# Side-chain swaps in a nanobody against a Dyella blue-light-activated protein

The surface this nanobody covers centres on one helix of the target, with an adjoining strand, nearby loops and part of a second helix around it. The target is a blue-light-activated protein from Dyella sp. AD56, possibly just one domain of it.

Target: MNTPGDVVGGSPGQRLTALVVYDDEEVMTAFCDMLEYLGFATFAVNGAEAALNVLSSDQRFDLILTDVRMPGAMGGAALPAAVRQLRPEMMMVVVTGHDSGSLAHLPPDTAKLSKPFMIADLETQIAKLRASSG

Starting nanobody: QVQLQESGGGLVQSGGSLRLSCAASRNSFSLNVMGWYRQAPGNQRELVASIYGGRLTIYVDSVKGRFTISRDIAENTVYLQMNSLNPEDTAVYYCKGSIVRRRRIEDYWGKGTQVTVSS

A model of the two together, with the target as the first chain:
Amino acid sequence: MNTPGDVVGGSPGQRLTALVVYDDEEVMTAFCDMLEYLGFATFAVNGAEAALNVLSSDQRFDLILTDVRMPGAMGGAALPAAVRQLRPEMMMVVVTGHDSGSLAHLPPDTAKLSKPFMIADLETQIAKLRASSG
Amino acid sequence: QVQLQESGGGLVQSGGSLRLSCAASRNSFSLNVMGWYRQAPGNQRELVASIYGGRLTIYVDSVKGRFTISRDIAENTVYLQMNSLNPEDTAVYYCKGSIVRRRRIEDYWGKGTQVTVSS
Repeated sequence: MNTPGDVVGGSPGQRLTALVVYDDEEVMTAFCDMLEYLGFATFAVNGAEAALNVLSSDQRFDLILTDVRMPGAMGGAALPAAVRQLRPEMMMVVVTGHDSGSLAHLPPDTAKLSKPFMIADLETQIAKLRASSG
Repeated sequence: QVQLQESGGGLVQSGGSLRLSCAASRNSFSLNVMGWYRQAPGNQRELVASIYGGRLTIYVDSVKGRFTISRDIAENTVYLQMNSLNPEDTAVYYCKGSIVRRRRIEDYWGKGTQVTVSS
């Protein structure tokens, strides 16, 4: 029984994998829990540099969930562009706060979620991304 | 278990160039990422440049166009060509290498090499 496979479903016995990028441990844990409820295996990192590190490895990822407002040497907009260079086909969801600061320059196939959001909102965005890839 | 050895630091006049090298021990796994960080007195360590896989390079804005990172995968060595140096580049430069495990990233750091740029 493939629980829950309707939005994120893959072949039986093989789960989709999500990379969660956040600098707040409690928020990161909550997002991992949401994605696991939706059927993803999760890998969590606390910064853009760590995310690119993982994405340069052989590990498979189908989805990234990240915050554009993360501090660090890389600007918030730099991570989405770099992800698209490393993983052209990966689904990307960007979480934003209430101030929609510099959201320009996001790749055109990026889904956006405003905090706060519910599991259903995340599920809806993932479904849209899967439908548009074909 | 991975050991990183930097070389190429030193004293140089403003406008000058230096080339840093960092070799990883041959008895280690191939590193997914290698990069350079620097720390000036009183500051936190900051990224300078990283090379991911061997094809994606990332630079901090203050060095873009002046510094070039490159990697010799066969020799497990990363280089930083630093041109048009200015006194603000003065720092201890650290080599970093990373290996991705199933559920974590393992970071390895060199001991650092001093770069001093005189005016």

Every structure and every change in binding here is computed, not measured. Numbering runs sequentially along each chain, with no antibody scheme.

At the start, the binder's Val33 (CDR1), Tyr52 (CDR2), and Ser98, Val100 and Ile105 (CDR3) gather around the target's Asn53. CDR2 also covers a hydrophobic patch formed by the target's Leu52, Met74, Ala82 and Leu86. Each candidate carries one or more swaps in the binder and is compared with the working design, the best one so far.

## CDR3 along the central helix and strand

D107Y, in CDR3, is classed as affinity-neutral in the prediction. Asp107 only grazes the target's Asn53, and the tyrosine just brushes that residue and Ala50. A salt bridge appears between the binder's Lys96 and the target's Glu49, but brings no net gain, so Asp107 stays.

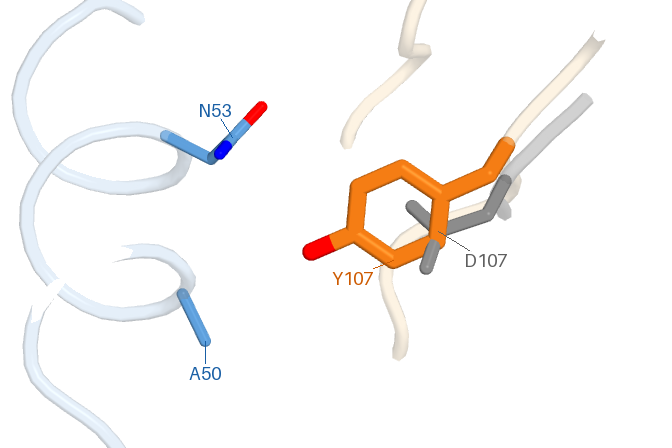
D107Y near the target's Ala50 and Asn53, with the old side chain gray, the new one orange and target residues blue. These views use one predicted model apiece and draw its polar contacts as dashes; some don't hold up in repeat predictions, and the text doesn't count them.

Once V100I is introduced, the modelled interaction weakens. Val100 in CDR3 nestles against the target's Asn53, Val54 and Ser57, whereas the isoleucine version cannot be placed reliably. Isoleucine is only one carbon larger, which suggests there is little spare room here.

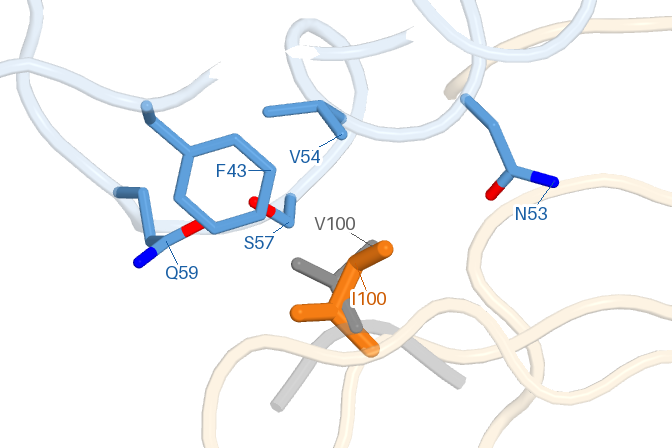
V100I beside the target's Asn53, Val54 and Ser57.

The R103T candidate is predicted to do worse than the working design. Arg103 in CDR3 hydrogen-bonds to the backbone of the target's Thr42, on the strand. With threonine the binding mode becomes uncertain, plausibly because such a short side chain cannot span that gap.

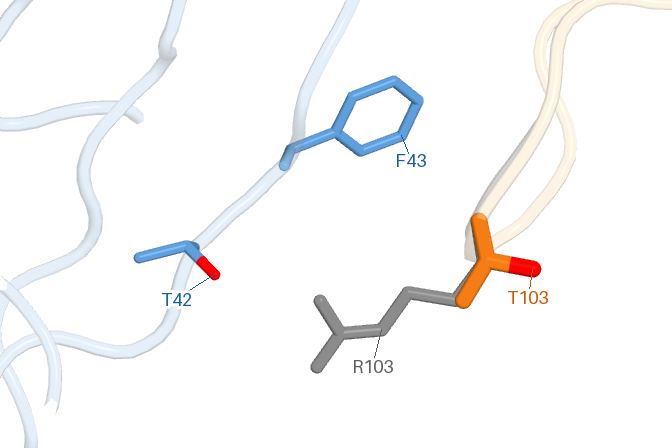
R103T by the target's Thr42 and Phe43.

## CDR2, the hydrophobic patch and the flanking loops

Make R55L, L56M, I58W and R101S together, and the computed hold on the target loosens. In CDR2, Arg55 skims the target's Leu86, Leu56 lies against Leu52, Ala82 and Leu86, and Ile58 meets Met74. Arg101 in CDR3 makes a backbone hydrogen bond with the target's Gln59. The candidate has no dependable pose. Tryptophan may crowd the patch, but no single swap can be blamed.

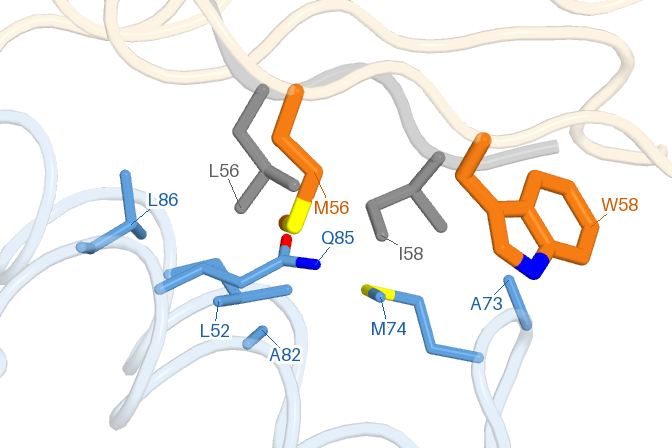
L56M and I58W with the target's Leu52, Met74, Ala82 and Leu86.

A candidate with R55W, L56P, R102F and R104I is expected to bind less well than the working design. The three arginines have only glancing contacts: Arg55 with the target's Leu86, Arg102 with Phe43 and Gln59, and Arg104 with Phe43. Leu56 has more to lose, and proline both shortens its reach and constrains the loop. That is one possible cause, though the new arrangement is unresolved.

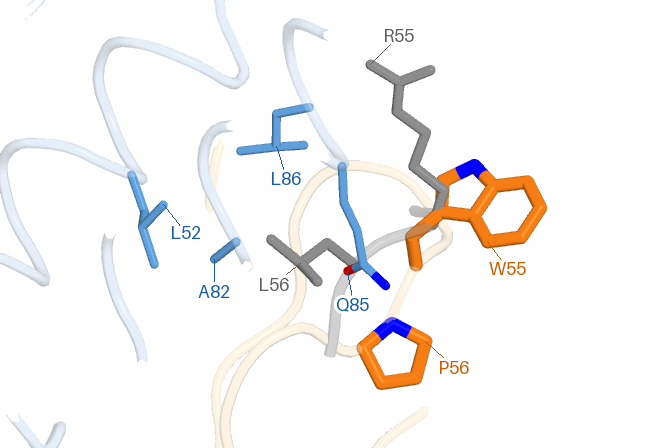
L56P and R55W laid onto the earlier pose, near the target's Leu52, Ala82 and Leu86.

Following L56G, R104Y, I105T and D107L, the complex shows impaired binding in the prediction. Arg104 and Asp107 are marginal contacts, but glycine strips Leu56's side chain from the patch. Threonine also shrinks Ile105, which rests on the target's Ala50, Asn53 and Val54. No clear pose emerges, and lost nonpolar contact is a reasonable guess at why. The starting sequence remains the working design.

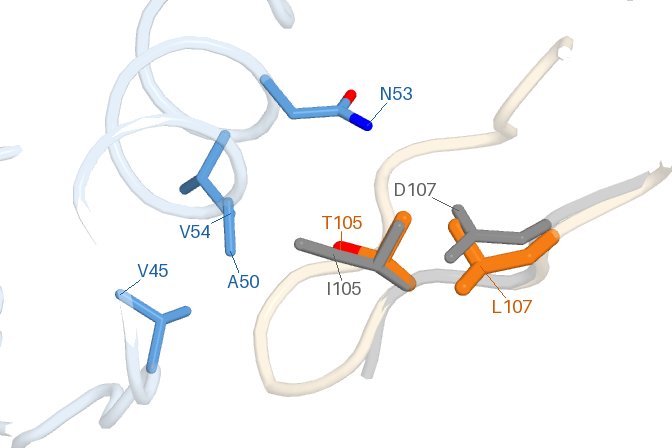
I105T and D107L laid onto the earlier pose, by the target's Ala50, Asn53 and Val54.

## Around the target's Asn53 and Ser56

N32Y, in CDR1, comes out as affinity-reducing in the model. Asn32 sits against the target's Ser57, just past the end of the helix. The tyrosine version finds no convincing placement, so this polar spot may not accommodate a large ring.

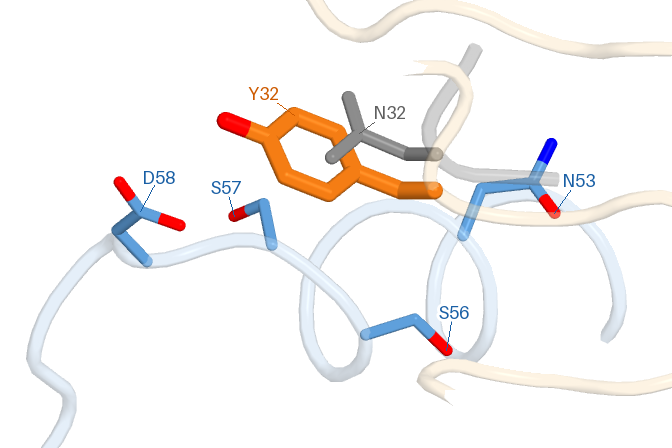
N32Y next to the target's Asn53, Ser56 and Ser57.

With G53A and I105Q introduced, the predicted interaction strengthens. In CDR2, alanine's methyl group turns a faint touch on the target's Ser56 into real contact. In CDR3, Gln105 lies against the target's Glu49 and Ala50, where isoleucine covered Ala50, Asn53 and Val54.

The pose shifts too. The binder's Asn32 now hydrogen-bonds to the side chain and backbone of the target's Asn53. Meanwhile Tyr52 loses its contact with Asn53, Val100 with Ser57, and Arg101 with Gln59. The credit cannot be split between the swaps, and both enter the working design.

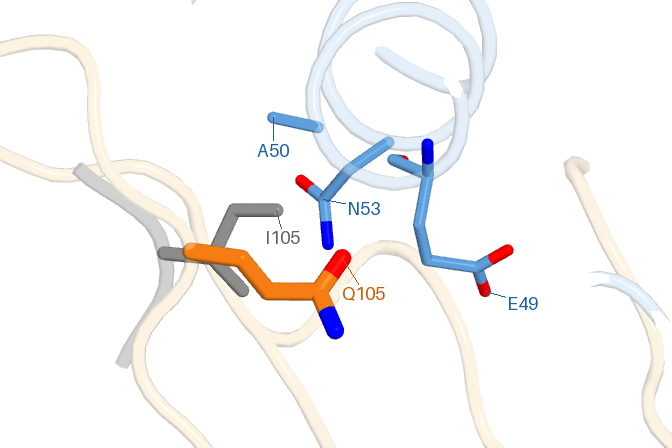
I105Q with the old binder laid onto the new pose, near the target's Glu49, Ala50 and Asn53.

The candidate combining R55K, I99P, V100L and R104S is predicted to fare far worse than the working design. Arg55 currently hydrogen-bonds to the backbone of the target's Leu86, while Ile99 and Arg104 only brush Asn53 and Asn46, respectively. Val100 contacts the target's Ala50, Asn53 and Val54, and its backbone bonds to Asn53. The candidate's pose is uncertain. Leucine may crowd the site, as isoleucine seemed to, or the neighbouring proline may distort that backbone.

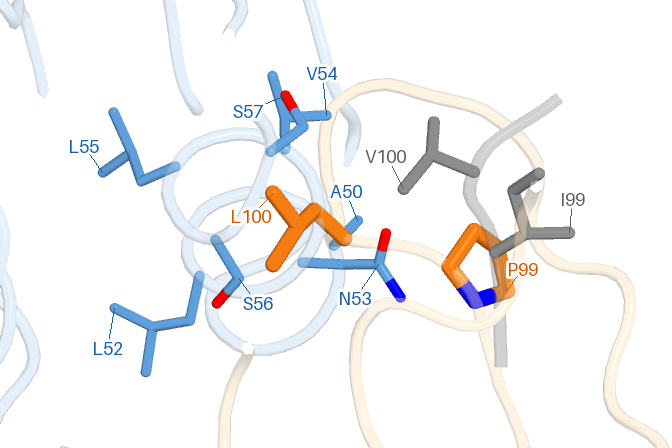
V100L and I99P laid onto the earlier pose, along the target's Ala50, Asn53 and Val54.

Swap in Q105H, and the modelled grip is looser. Gln105 lies along the target's Glu49 and Ala50, but the histidine version has no trustworthy placement. Both side chains are polar, so shape may be the issue, since a rigid ring adapts less easily than glutamine.

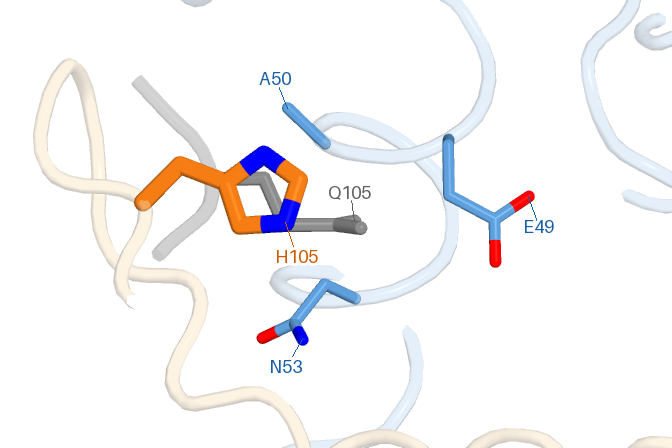
Q105H laid onto the earlier pose, beside the target's Glu49, Ala50 and Asn53.

The V33T candidate is predicted to outperform the working design. Val33 in CDR1 simply leans on the target's Asn53. Threonine keeps nearly the same shape but trades a methyl for a hydroxyl, which hydrogen-bonds to that asparagine and probably suits its polar amide better.

The pose moves again, and the binder's Asn32 lets go of Asn53. In exchange, Gln105 hydrogen-bonds to it, Tyr52 regains contact with it, and Arg103 settles against the target's Phe43. Thr33 is carried forward.

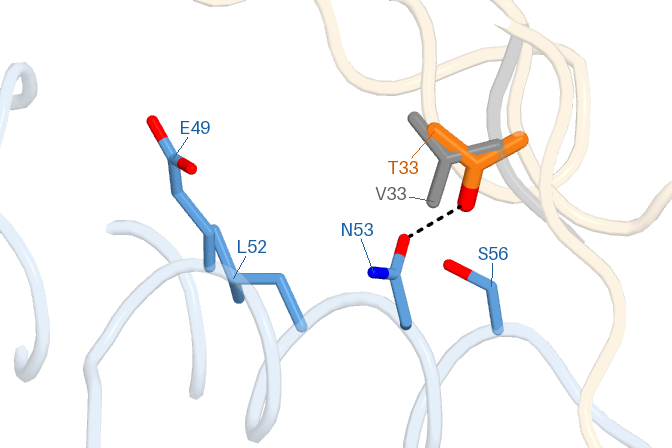
V33T with the target's Glu49, Leu52, Asn53 and Ser56.

Following S98N, in CDR3, computed binding is about the same. Asparagine makes fuller contact with the target's Asn53 than serine does. Val100 regains the target's Ser57, and Gln105 gains contact with Ala50, including a hydrogen bond to its backbone. However, Gln105 lies less closely against Asn53 and Arg103 leaves Phe43. These changes seem to cancel, and the swap is not kept.

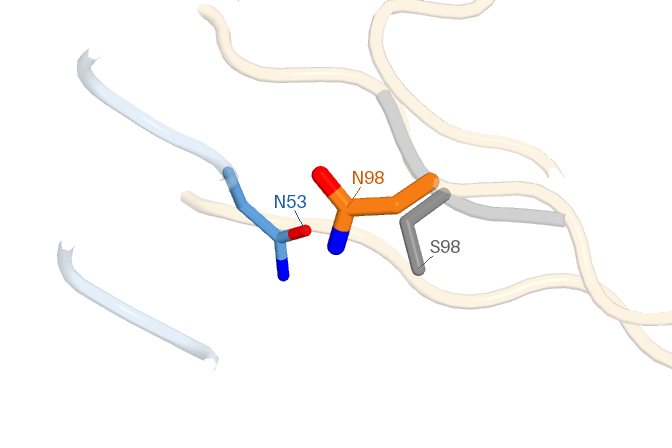
S98N beside the target's Asn53.

N32D is classed as strongly affinity-reducing in the prediction. The binder's Asn32 now rests against the target's Ser56 and Ser57, and with aspartate the pose is undetermined. The two side chains are almost the same size, so the likely problem is the added negative charge or the loss of a hydrogen-bond donor.

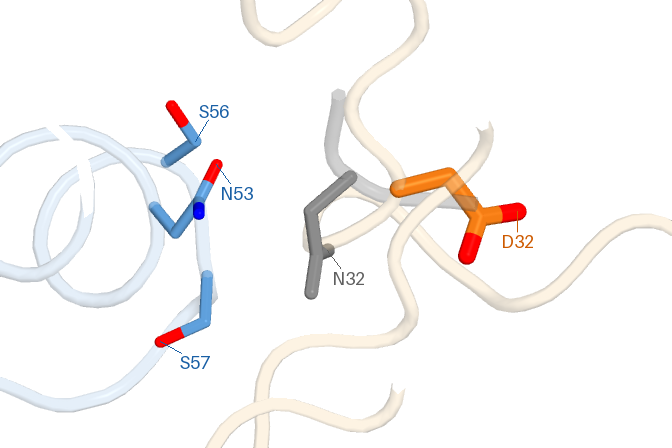
N32D laid onto the earlier pose, near the target's Asn53, Ser56 and Ser57.

Once N32Q is introduced, the modelled interaction weakens sharply. Glutamine keeps the neutral amide but adds a carbon, and no reliable pose replaces asparagine's fit against the same two serines. Taken with tyrosine and aspartate, this suggests the position is sensitive to both size and chemistry.

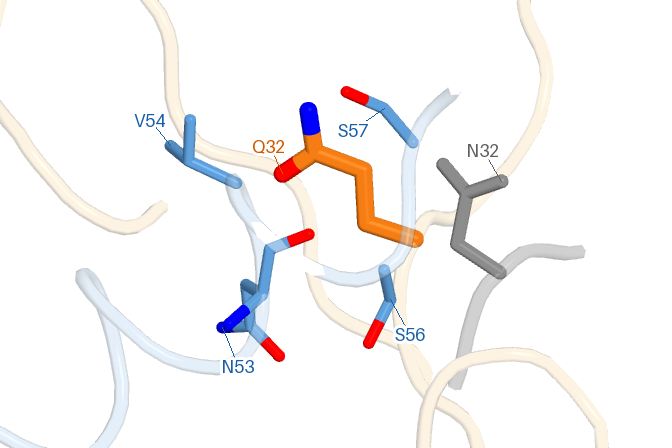
N32Q by the target's Asn53, Val54, Ser56 and Ser57.

## CDR2 and its neighbours across both helices

A candidate with Y52F, R55Y, S98N and I99R is predicted to do better than the working design. Phe52 keeps tyrosine's contacts with the target's Leu52 and Asn53 and adds Met74, a natural partner for a nonpolar ring. Tyr55 lies against the target's Leu86 as arginine did, but hydrogen-bonds to the backbone of Gln85 instead of Leu86.

Asn98 again meets the target's Asn53, with much the same adjustments at Val100 and Gln105. Position 99 has no steady target contact before or after. Since S98N alone was neutral, the gain probably involves the other swaps or their combination. All four are kept.

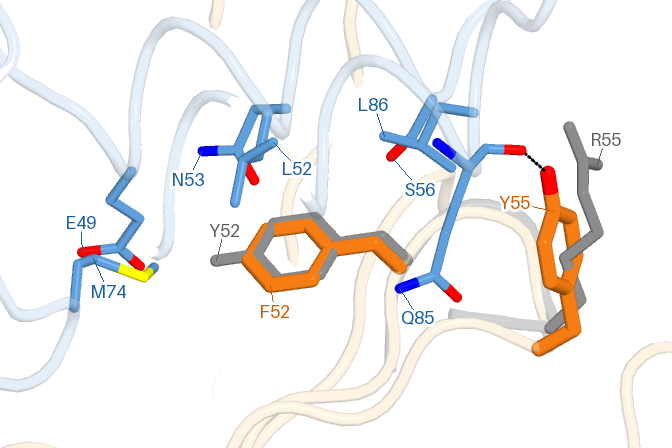
Y52F and R55Y with the target's Leu52, Asn53, Met74, Gln85 and Leu86.

Pair N32T with L56Q, and the predicted hold becomes much looser. Threonine replaces the asparagine that fits the target's Ser56 and Ser57. Glutamine puts a polar amide where leucine covers the target's Ala82, Gln85 and Leu86. Either could be responsible, and there is no dependable pose to tell them apart.

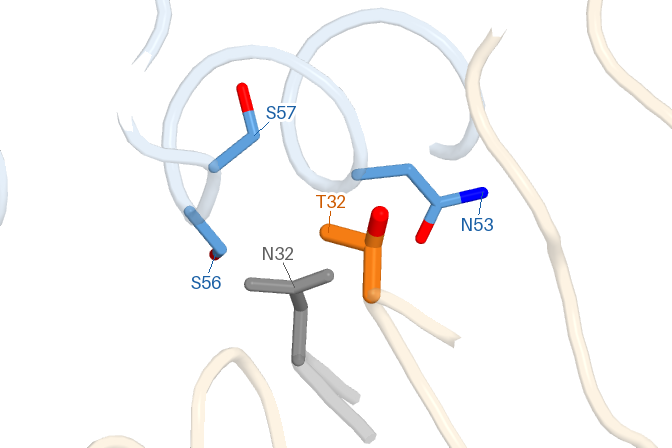
N32T near the target's Asn53, Ser56 and Ser57.

The T57P candidate is expected to bind better than the working design. Neither threonine nor proline at this CDR2 position touches the target consistently, so contacts do not explain the result. Proline might steady the loop between the binder's Leu56 and Ile58, but that is conjecture. The swap joins the working design.

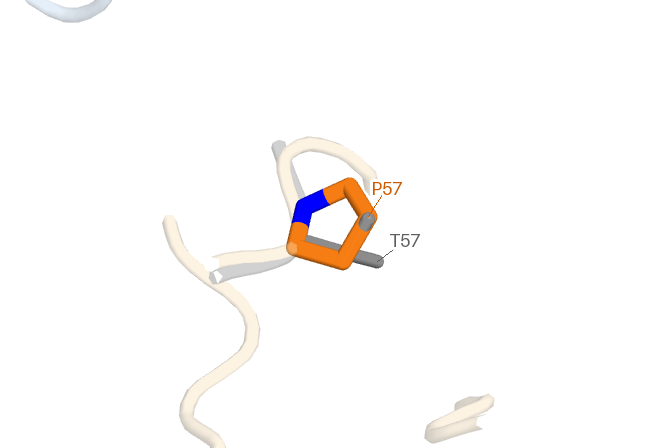
T57P, with no target residue close enough to be drawn.

Following Y55L and N98S, the modelled complex shows heavily impaired binding. Tyr55 lies against the target's Leu86, and Asn98 now both contacts and hydrogen-bonds to Asn53. Leucine removes the ring and serine shortens the polar reach, leaving no clear pose. Their separate costs are unknown, and neither is kept.

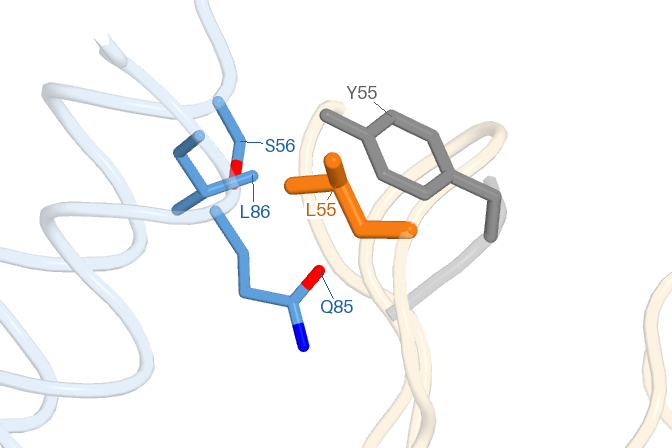
Y55L laid onto the earlier pose, near the target's Ser56, Gln85 and Leu86.

## The whole interface

The best design overall is the T57P candidate, which also carries V33T, Y52F, G53A, R55Y, S98N, I99R and I105Q. It is predicted to bind far better than the starting nanobody, and its interface is modelled with confidence.

Final nanobody: QVQLQESGGGLVQSGGSLRLSCAASRNSFSLNTMGWYRQAPGNQRELVASIFAGYLPIYVDSVKGRFTISRDIAENTVYLQMNSLNPEDTAVYYCKGNRVRRRRQEDYWGKGTQVTVSS

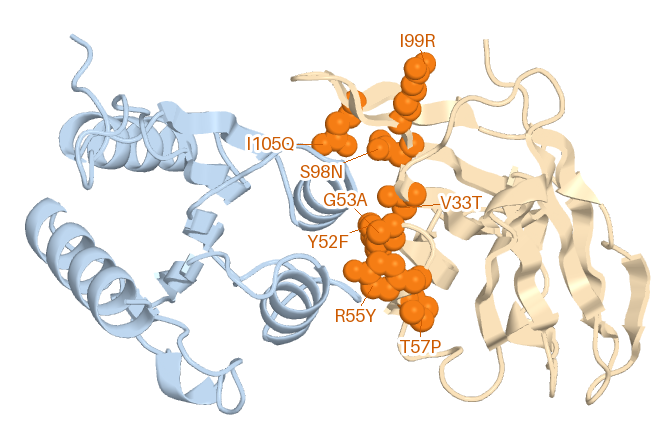
The final complex, with the target pale blue, the binder pale orange and side chains that differ from the start as orange spheres.

The predictions favor a binder that surrounds the target's Asn53 with neutral hydrogen-bonding side chains, here Thr33, Asn98 and Gln105. Of these, only threonine shows a gain as a lone swap. Beside them, compact residues fit the end of the helix: Asn32 and Ala53 against the target's Ser56, and Val100 against Val54 and Ser57.

On the hydrophobic patch, the models favor nonpolar and aromatic residues. The binder's Phe52 and Ile58 cover Met74, while Tyr55 and Leu56 cover Leu86, with Pro57 in the same loop. At the edges, the binder's Lys96 and framework Tyr37 pair with the target's Glu49, and the long Arg103 reaches Phe43.

The predictions argue against enlarging or charging Asn32, enlarging Val100, shortening Arg103 or putting histidine at 105. Leu56 also looks worth preserving: every candidate that replaces it loses ground, although always with other swaps alongside.